Student: The target is a heat-shock protein from Acidobacteriota.

Target sequence: MARHRFNTVRDLFTLQERMNHLFEEAAERRSRAGEDAGEIERADWIPAADIYEDEREYLLALDLPGINRERLDVSLDDGNLVIRGERPPAESLGVRRTERPHGRFARSFSLPDAVERARITADYKDGVLLLHLPKRAGEQRGRVRIDIR

Starting binder: SKRRYRELAALAREAQEALSKLIRLNPNDIYLTDVSRAIIFRLGQFIRMLEAGMPLSQQFLDDMEETTRAVIVVARAGQ

Predicted complex (target, then binder):
Amino acid sequence: MARHRFNTVRDLFTLQERMNHLFEEAAERRSRAGEDAGEIERADWIPAADIYEDEREYLLALDLPGINRERLDVSLDDGNLVIRGERPPAESLGVRRTERPHGRFARSFSLPDAVERARITADYKDGVLLLHLPKRAGEQRGRVRIDIR
Amino acid sequence: SKRRYRELAALAREAQEALSKLIRLNPNDIYLTDVSRAIIFRLGQFIRMLEAGMPLSQQFLDDMEETTRAVIVVARAGQ
């Protein structure tokens, strides 16, 4: 008996992409009309992320250009991998047009039990945060802070 | 207009709840939980725009309503 999970993930990806497009189109329309895109819409944002997987690990790649590494936080909180930080506020120069989100960001991932949490590593280079989530036979539990290299 | 904004915010919160339940039921599915959290975030933005009374086009409201209803259907079917 087929489960809905195969279709559920694919269908949710489609709906996510549609929502992203609707917000982007609305933001472009406001920018073209000379209106601010709304500080609420841009005050909090989610960095774009790819998830890769092979038999040994999950690899997460987050696009985070222009982030001060000292304000970039990666931690485990209750079995979730949480990435937080802030893209600096606009410079003192007069803003004419913005397309990049600014302000605080966060993204979190529910970690599968297969991930060996004690061996998670994070590397931030060239504006990309890479998170290596190695797989194991057993699981570990507890709170762990992950150092960013 | 104000009534519609309230109704849409309630709908968006219903979708968020359905996705949150989906996440709780599937803690080991990184793909399902990731996409669910991303949609929850967008719905949160939508709710904040509605609660702030932001002028929004009829087309945007219609498209968001349709998409939000589809999220509810898909999320509940996946539970």

Tutor: All the structures and outcomes here are computed rather than measured, so real binding may differ.

Student: Would a mutant with leucine in place of the binder's Ile30 and aspartate in place of Phe60 be a stronger or a weaker candidate?

Tutor: Far weaker, the prediction suggests. Ile30 rests against the target's Tyr58, Phe109 and Pro112, and Phe60 against its Leu22, Phe23 and Ala26. The mutant cannot be placed reliably on the target. A charge in that second, oily patch is plausibly costly, but either replacement could contribute. The starting design remains the current lead.

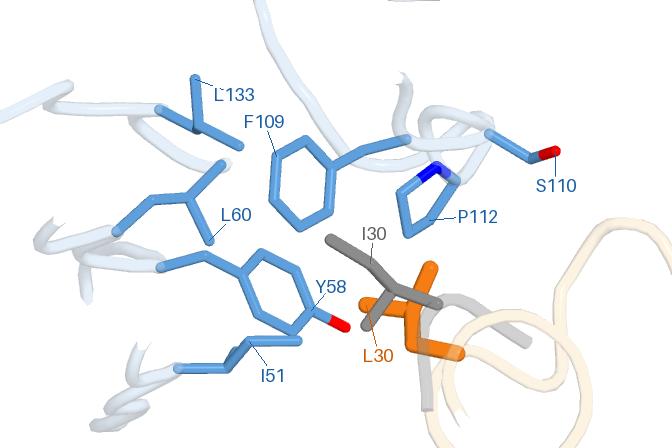
Leucine (orange) in place of Ile30 (gray), laid onto the earlier pose, with target residues including Tyr58, Phe109 and Pro112 in blue. Here and below, any dashes link polar atoms that lie close in one sampled model; the discussion ignores those that don't recur across predictions.

Student: Does lysine in place of Leu19, with alanine in place of Pro55, make the binder stick better?

Tutor: No, predicted binding is worse. Lysine still meets the target's Leu12, but position 55 loses its backbone hydrogen bond to the target's Arg30. The binder's Leu32 and Met64 also lose contact with target Thr8 and Met19, respectively. Proline's rigidity may help position its loop, though the two effects cannot be separated.

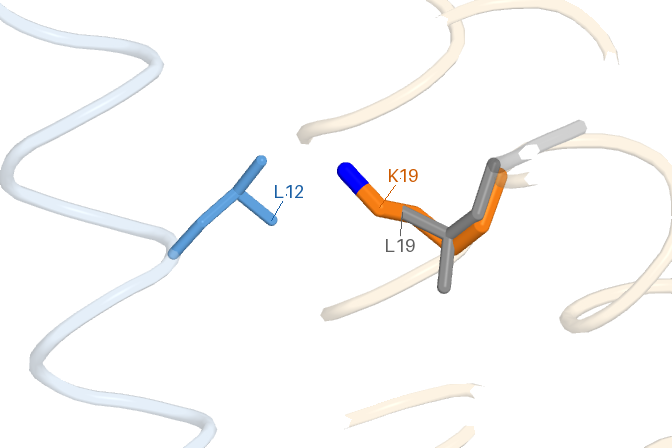
Lysine in place of Leu19, beside target Leu12.

Student: Relative to the current lead, is a mutant with leucine in place of Thr68 and histidine in place of Gly78 tighter or looser?

Tutor: Neither; computed affinity is about the same. Leu68 finds no lasting partner, while His78 hydrogen-bonds to the target's Thr8, which glycine only grazes. The binder shifts, gaining contacts with target Val9, Phe23 and Pro101, but its Asn28 lets go of target Pro112 and Asp113. Gains and losses may cancel.

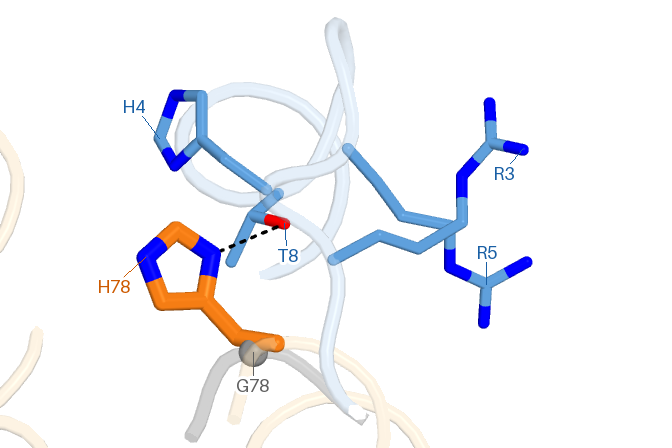
Histidine in place of Gly78 near target Arg5 and Thr8, with the old binder laid onto the new pose.

Student: Do asparagine in place of Thr33 and serine in place of Ile39 compromise recognition of the target?

Tutor: No, modelled recognition is essentially unaffected. Asn33 keeps the contact with target Ser110. The small serine hardly reaches target Leu12, Gln16 and Met19, which isoleucine lies against, so that packing seems dispensable here.

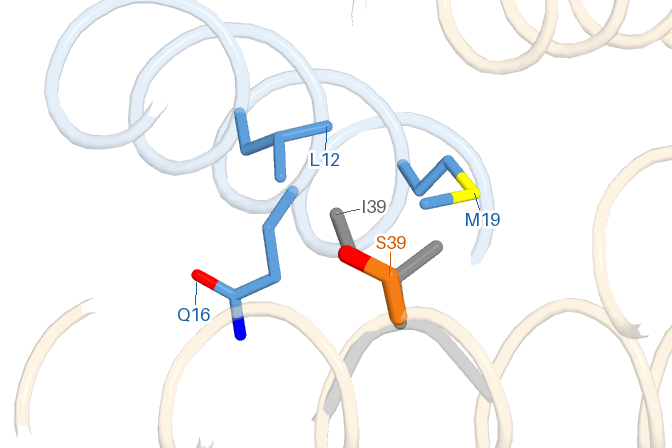
Serine in place of Ile39, with target Leu12, Gln16 and Met19.

Student: Would glutamine in place of Met64 be a step backward?

Tutor: No, the prediction is more like standing still. Met64, in the third helix, touches the target's Met19, Leu22 and Phe23. The more polar glutamine keeps only Leu22, and the binder's Arg42 loses its packing against target Asn20, apparently at little cost.

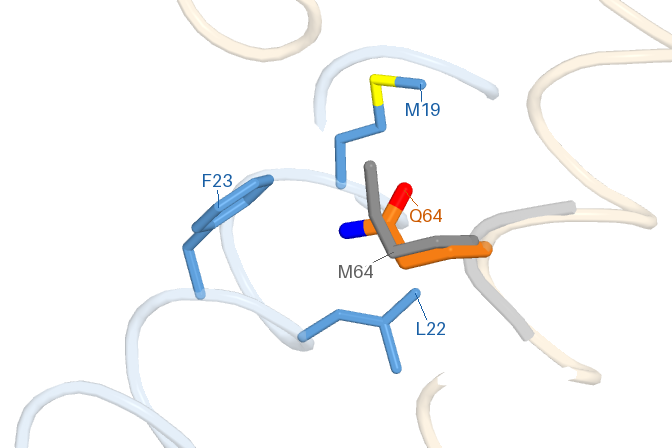
Glutamine in place of Met64, with target Met19, Leu22 and Phe23.

Student: What happens with isoleucine in place of Met54 and proline in place of Gly78?

Tutor: Binding is expected to stay level. Loop position 54 trades the target's Arg30 for its Glu39. Pro78 makes no consistent contact, though neighbouring Gln79 gains a hydrogen bond to target Thr8, and the binder's Val74 loses target Leu15. It looks like an even exchange.

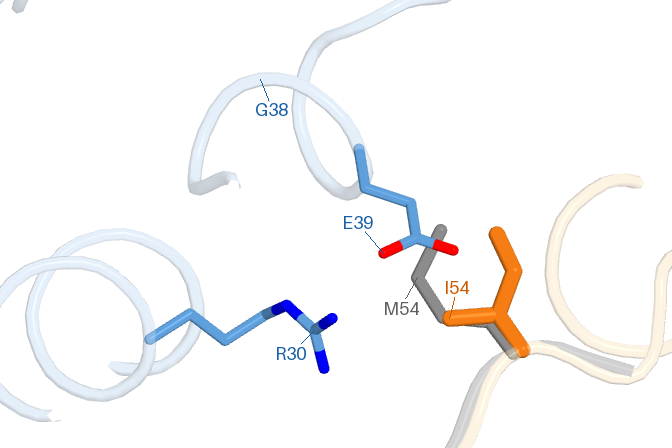
Isoleucine in place of Met54, with target Arg30, Gly38 and Glu39.

Student: Would threonine in place of Val74 make a stronger or a weaker candidate?

Tutor: Neither; it seems equivalent in the prediction. Val74, late in the third helix, meets the target's Thr8, Asp11, Leu12 and Leu15. Threonine keeps Thr8 and Leu12, and its similar branched shape may be enough despite the hydroxyl.

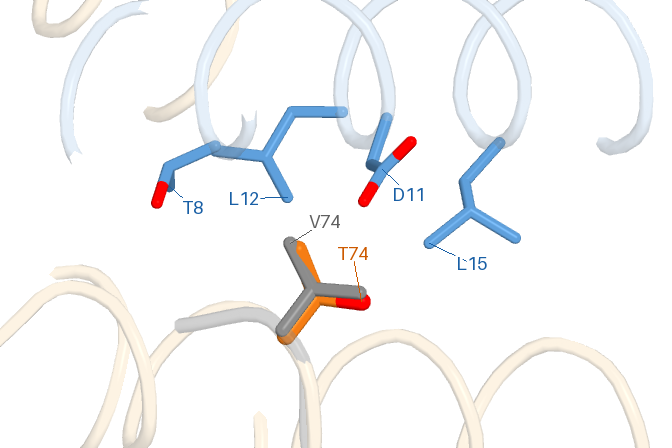
Threonine in place of Val74, with target Thr8, Asp11, Leu12 and Leu15.

Student: Does the binder hold on better with isoleucine in place of Val35 and valine in place of Met54?

Tutor: No, predicted binding stays roughly where it is. Ile35 sits against the same target residues as valine, Leu12, Phe13 and Gln16, so there seems to be room for another carbon. Val54 only brushes target Arg30, again suggesting that this packing matters little.

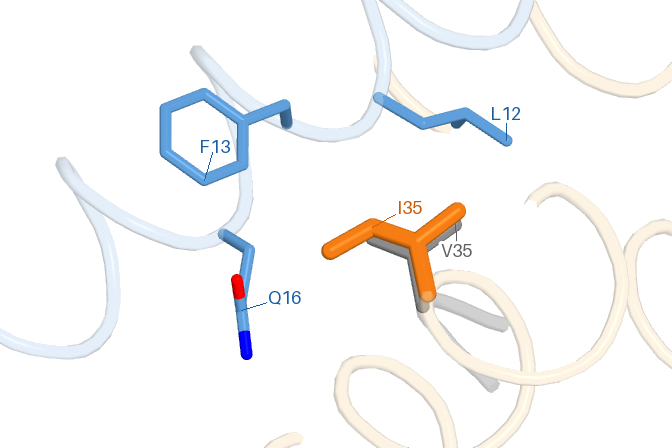
Isoleucine in place of Val35, with target Leu12, Phe13 and Gln16.

Student: Is a mutant with tyrosine in place of both Phe41 and Phe60 tighter or looser than the current lead?

Tutor: Neither; modelled affinity roughly matches, although the binder shifts. Position 41 leaves the target's Asp44, Trp45 and Ile46 and merely skims its Glu99 and Pro101. Tyr60 keeps target Leu22 and Ala26 but loses Phe23, and the binder's Asn28 disengages. New contacts from binder Arg48 to target Ala48 and binder Met54 to target Ile46 may compensate. No replacement has been carried forward so far.

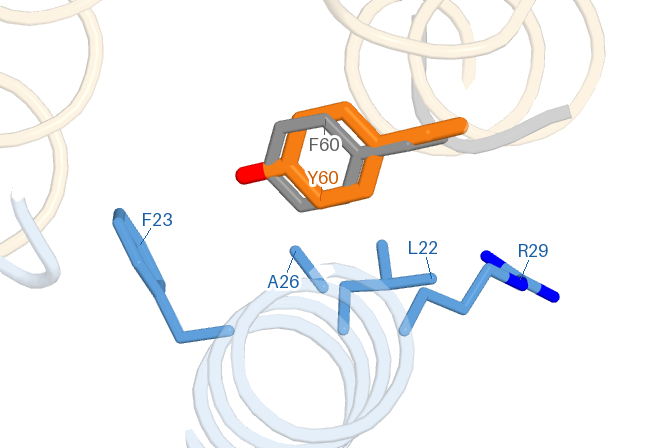
Tyrosine in place of Phe60 near target Leu22, Phe23 and Ala26, with the old binder laid onto the new pose.

Student: Do tyrosine in place of Pro27 and glutamine in place of Met64 compromise recognition?

Tutor: No, predicted recognition improves, and this mutant becomes the current lead. Pro27, in a loop, lightly touches target Ser110, Leu111 and Pro112, while tyrosine grazes only Ser110. Gln64 again keeps just target Leu22, and binder Arg42 again loses packing with target Asn20. Since Gln64 alone is neutral, position 27 seems to matter, by itself or in combination. The contacts do not explain the gain.

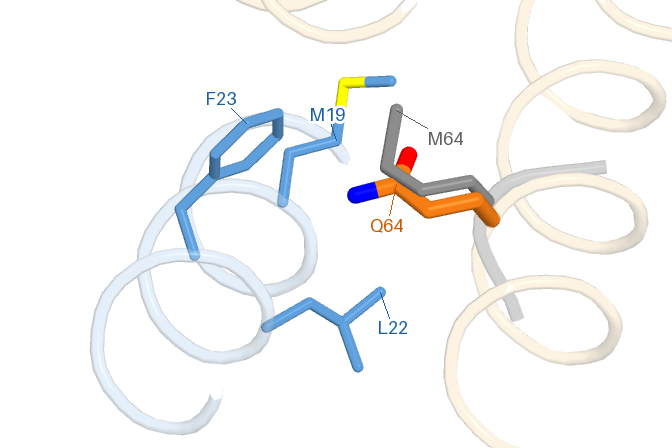
Glutamine in place of Met64, beside target Met19, Leu22 and Phe23.

Student: Would leucine in place of Ile30, now on its own, be a step backward?

Tutor: Yes, computed binding worsens. In the current lead, Ile30 meets the target's Tyr58 and Pro112. Leucine touches those plus Ile51 and Phe109, so touching more residues is no guarantee of a better design. Isoleucine, which branches nearer the backbone, may fit this hydrophobic surface more comfortably.

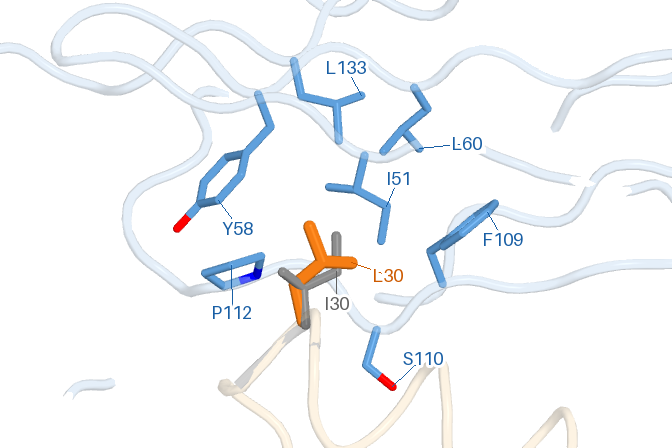
Leucine in place of Ile30, with target Ile51, Tyr58, Phe109 and Pro112.

Student: What happens when the binder carries phenylalanine in place of Val71 and histidine in place of Gly78?

Tutor: Binding is predicted to deteriorate sharply. Val71 nestles against target Leu15 and Gly78 grazes target Thr8, whereas the mutant has no dependable bound arrangement. His78 is tolerated in an earlier pairing, so crowding by the bulky ring is the likelier cause, though no mutant isolates it.

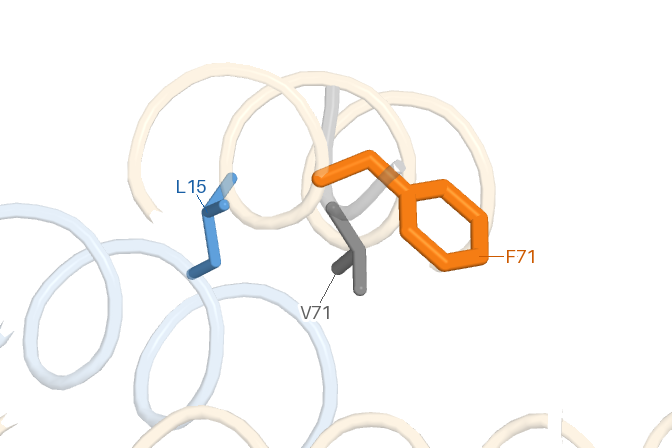
Phenylalanine in place of Val71, laid onto the earlier pose beside target Leu15.

Student: Would lysine in place of Tyr27 give a stronger or a weaker candidate?

Tutor: Neither; the two are predicted to be comparable, and Tyr27 stays. Lysine makes only glancing contact with target Ser110, Leu111 and Pro112, as tyrosine does with Ser110. With such different side chains doing equally well, the earlier gain may owe more to removing proline's backbone constraint than to adding a ring.

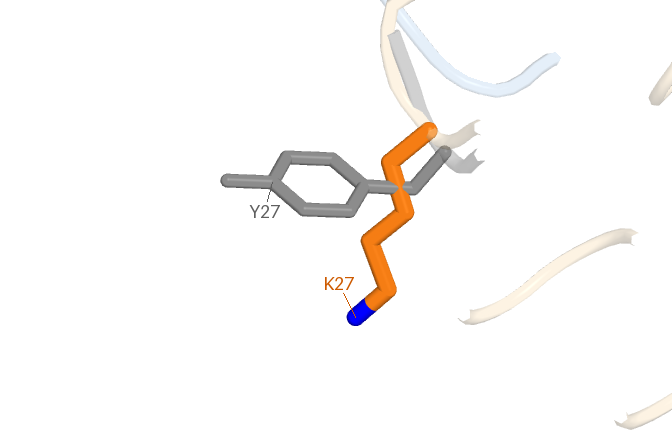
Lysine in place of Tyr27, with no target residue near enough to be drawn.

Student: Does lysine in place of Ile30 make the binder stick better?

Tutor: No, it makes modelled binding worse. The packing against target Tyr58 and Pro112 disappears, and the binder shifts, leaving lysine near the target's Arg97, another positive charge. Binder Asn28 also loses its hold on target Pro112 and Asp113. Lost hydrophobic fit and repulsion probably both contribute.

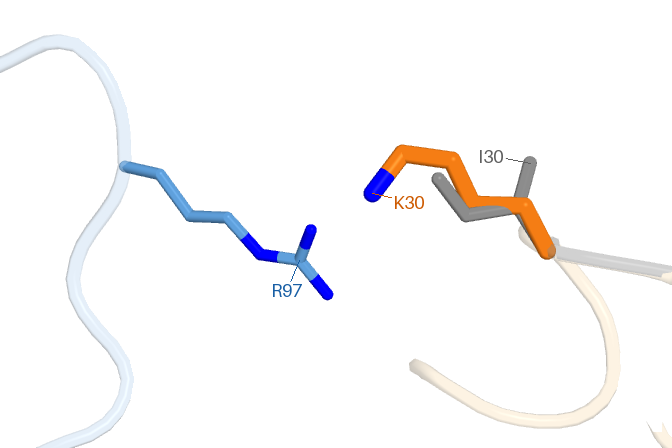
Lysine in place of Ile30 near target Arg97, with the old binder laid onto the new pose.

Student: With serine in place of Asn26 and glutamate in place of Met49, is the binder tighter or looser than the current lead?

Tutor: Looser, by prediction. Position 26 scarcely reaches target Arg5 either way. Met49 lies against target Phe23, while glutamate forms a salt bridge with target Arg30 but also approaches the target's negative Glu41. Binder Phe60 gains target Phe23 and binder Asp63 pairs with target Arg18, yet the binder's Asn28 again loses contacts with target Pro112 and Asp113. The new salt bridges apparently fail to cover the losses, though neither replacement can be singled out.

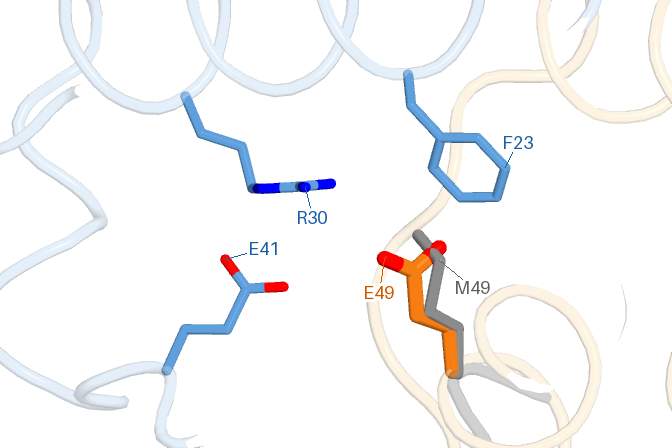
Glutamate in place of Met49, with target Phe23, Arg30 and Glu41.

Student: Does asparagine in place of Ala38 compromise recognition?

Tutor: No, recognition is expected to improve, and Asn38 joins Tyr27 and Gln64 in the current lead. Ala38, midway along the second helix, simply touches the target's Gln16. Asparagine keeps that contact and adds a hydrogen bond to it. Giving the target's amide a polar partner, which a methyl group cannot be, probably explains the gain.

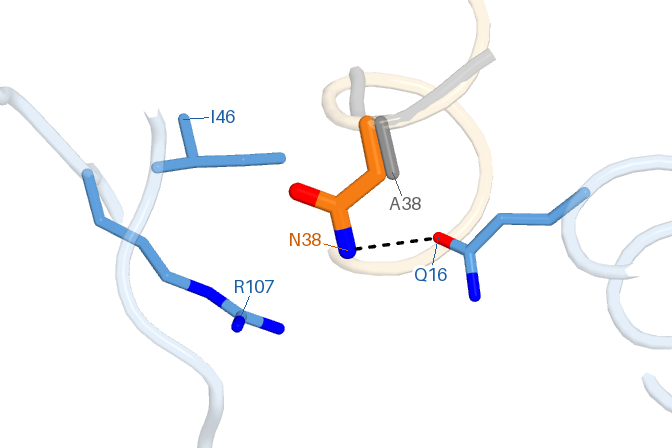
Asparagine in place of Ala38, with target Gln16, Ile46 and Arg107.

Student: Would glutamine in place of Val35 be a step backward?

Tutor: Yes, predicted binding worsens. Valine fits against target Leu12, Phe13 and Gln16, whereas glutamine keeps only Phe13 and reaches to Val9. Since isoleucine is tolerated in an earlier mutant, this spot seems to prefer a branched hydrophobic side chain to a longer polar one.

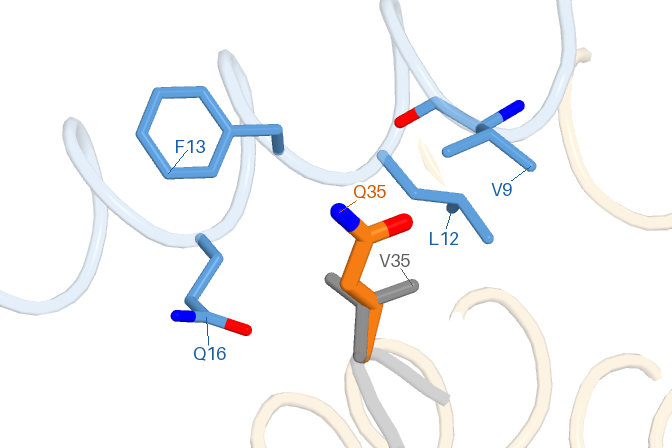
Glutamine in place of Val35, with target Val9, Leu12, Phe13 and Gln16.

Student: What happens to binding with isoleucine in place of Val74?

Tutor: It probably stays level, going by the prediction. Isoleucine meets target Thr8, Asp11, Leu12 and Leu15 just as valine does, and the extra carbon brings no evident benefit. Val74 stays.

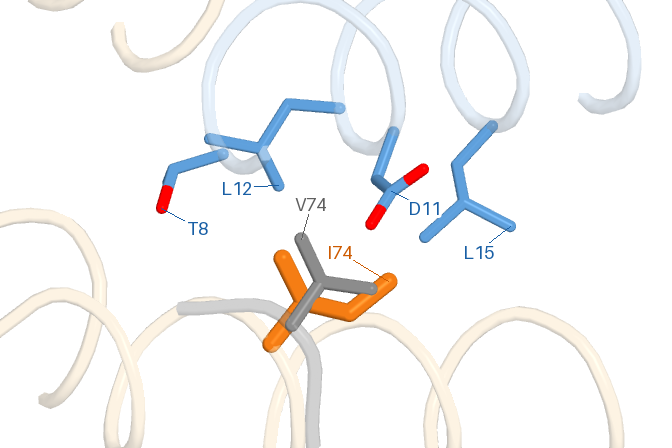
Isoleucine in place of Val74, with target Thr8, Asp11, Leu12 and Leu15.

Student: Which design comes out best overall?

Tutor: The one with tyrosine in place of Pro27, asparagine in place of Ala38 and glutamine in place of Met64. It is predicted to bind better than the starting design, and its interface is modelled with confidence. In this complex Tyr27 hydrogen-bonds to target Asp113, a bond absent when the tyrosine first appears and so a doubtful explanation for that gain.

Final binder: SKRRYRELAALAREAQEALSKLIRLNYNDIYLTDVSRNIIFRLGQFIRMLEAGMPLSQQFLDDQEETTRAVIVVARAGQ

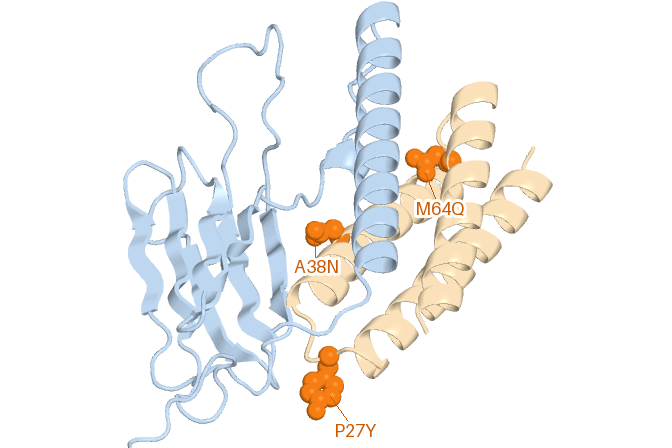
The whole final complex, with the target pale blue, the binder pale orange and the side chains that differ from the start as orange spheres.

Student: What does this target want from a binder?

Tutor: The predictions favor a hydrophobic face along the target's helical Leu12, Leu15, Met19, Leu22 and Phe23. The binder supplies it with valine or isoleucine at 35, a compact valine at 71, methionine at 49 and an aromatic ring at 60, although the evidence for the last three comes from paired replacements. On the target's second patch, around Tyr58, Phe109 and Pro112, they favor isoleucine at binder position 30 over both leucine and lysine.

They also favor well-placed polar partners, most clearly Asn38 for target Gln16. The best design keeps binder Asn28, Tyr31, Asp34 and Arg42 paired with target Asp113, Glu53, Arg107 and Asn20, respectively, though no mutant replaces them. Binder positions 33, 39, 54, 64 and 74 appear more forgiving, and alongside Gln64, tyrosine or lysine at 27 looks preferable to proline.

What the predictions argue against is glutamine at 35 and a positive charge at 30, and, less certainly, a negative charge at 49 or 60, a bulky ring at 71, or lysine at 19 combined with the loss of Pro55.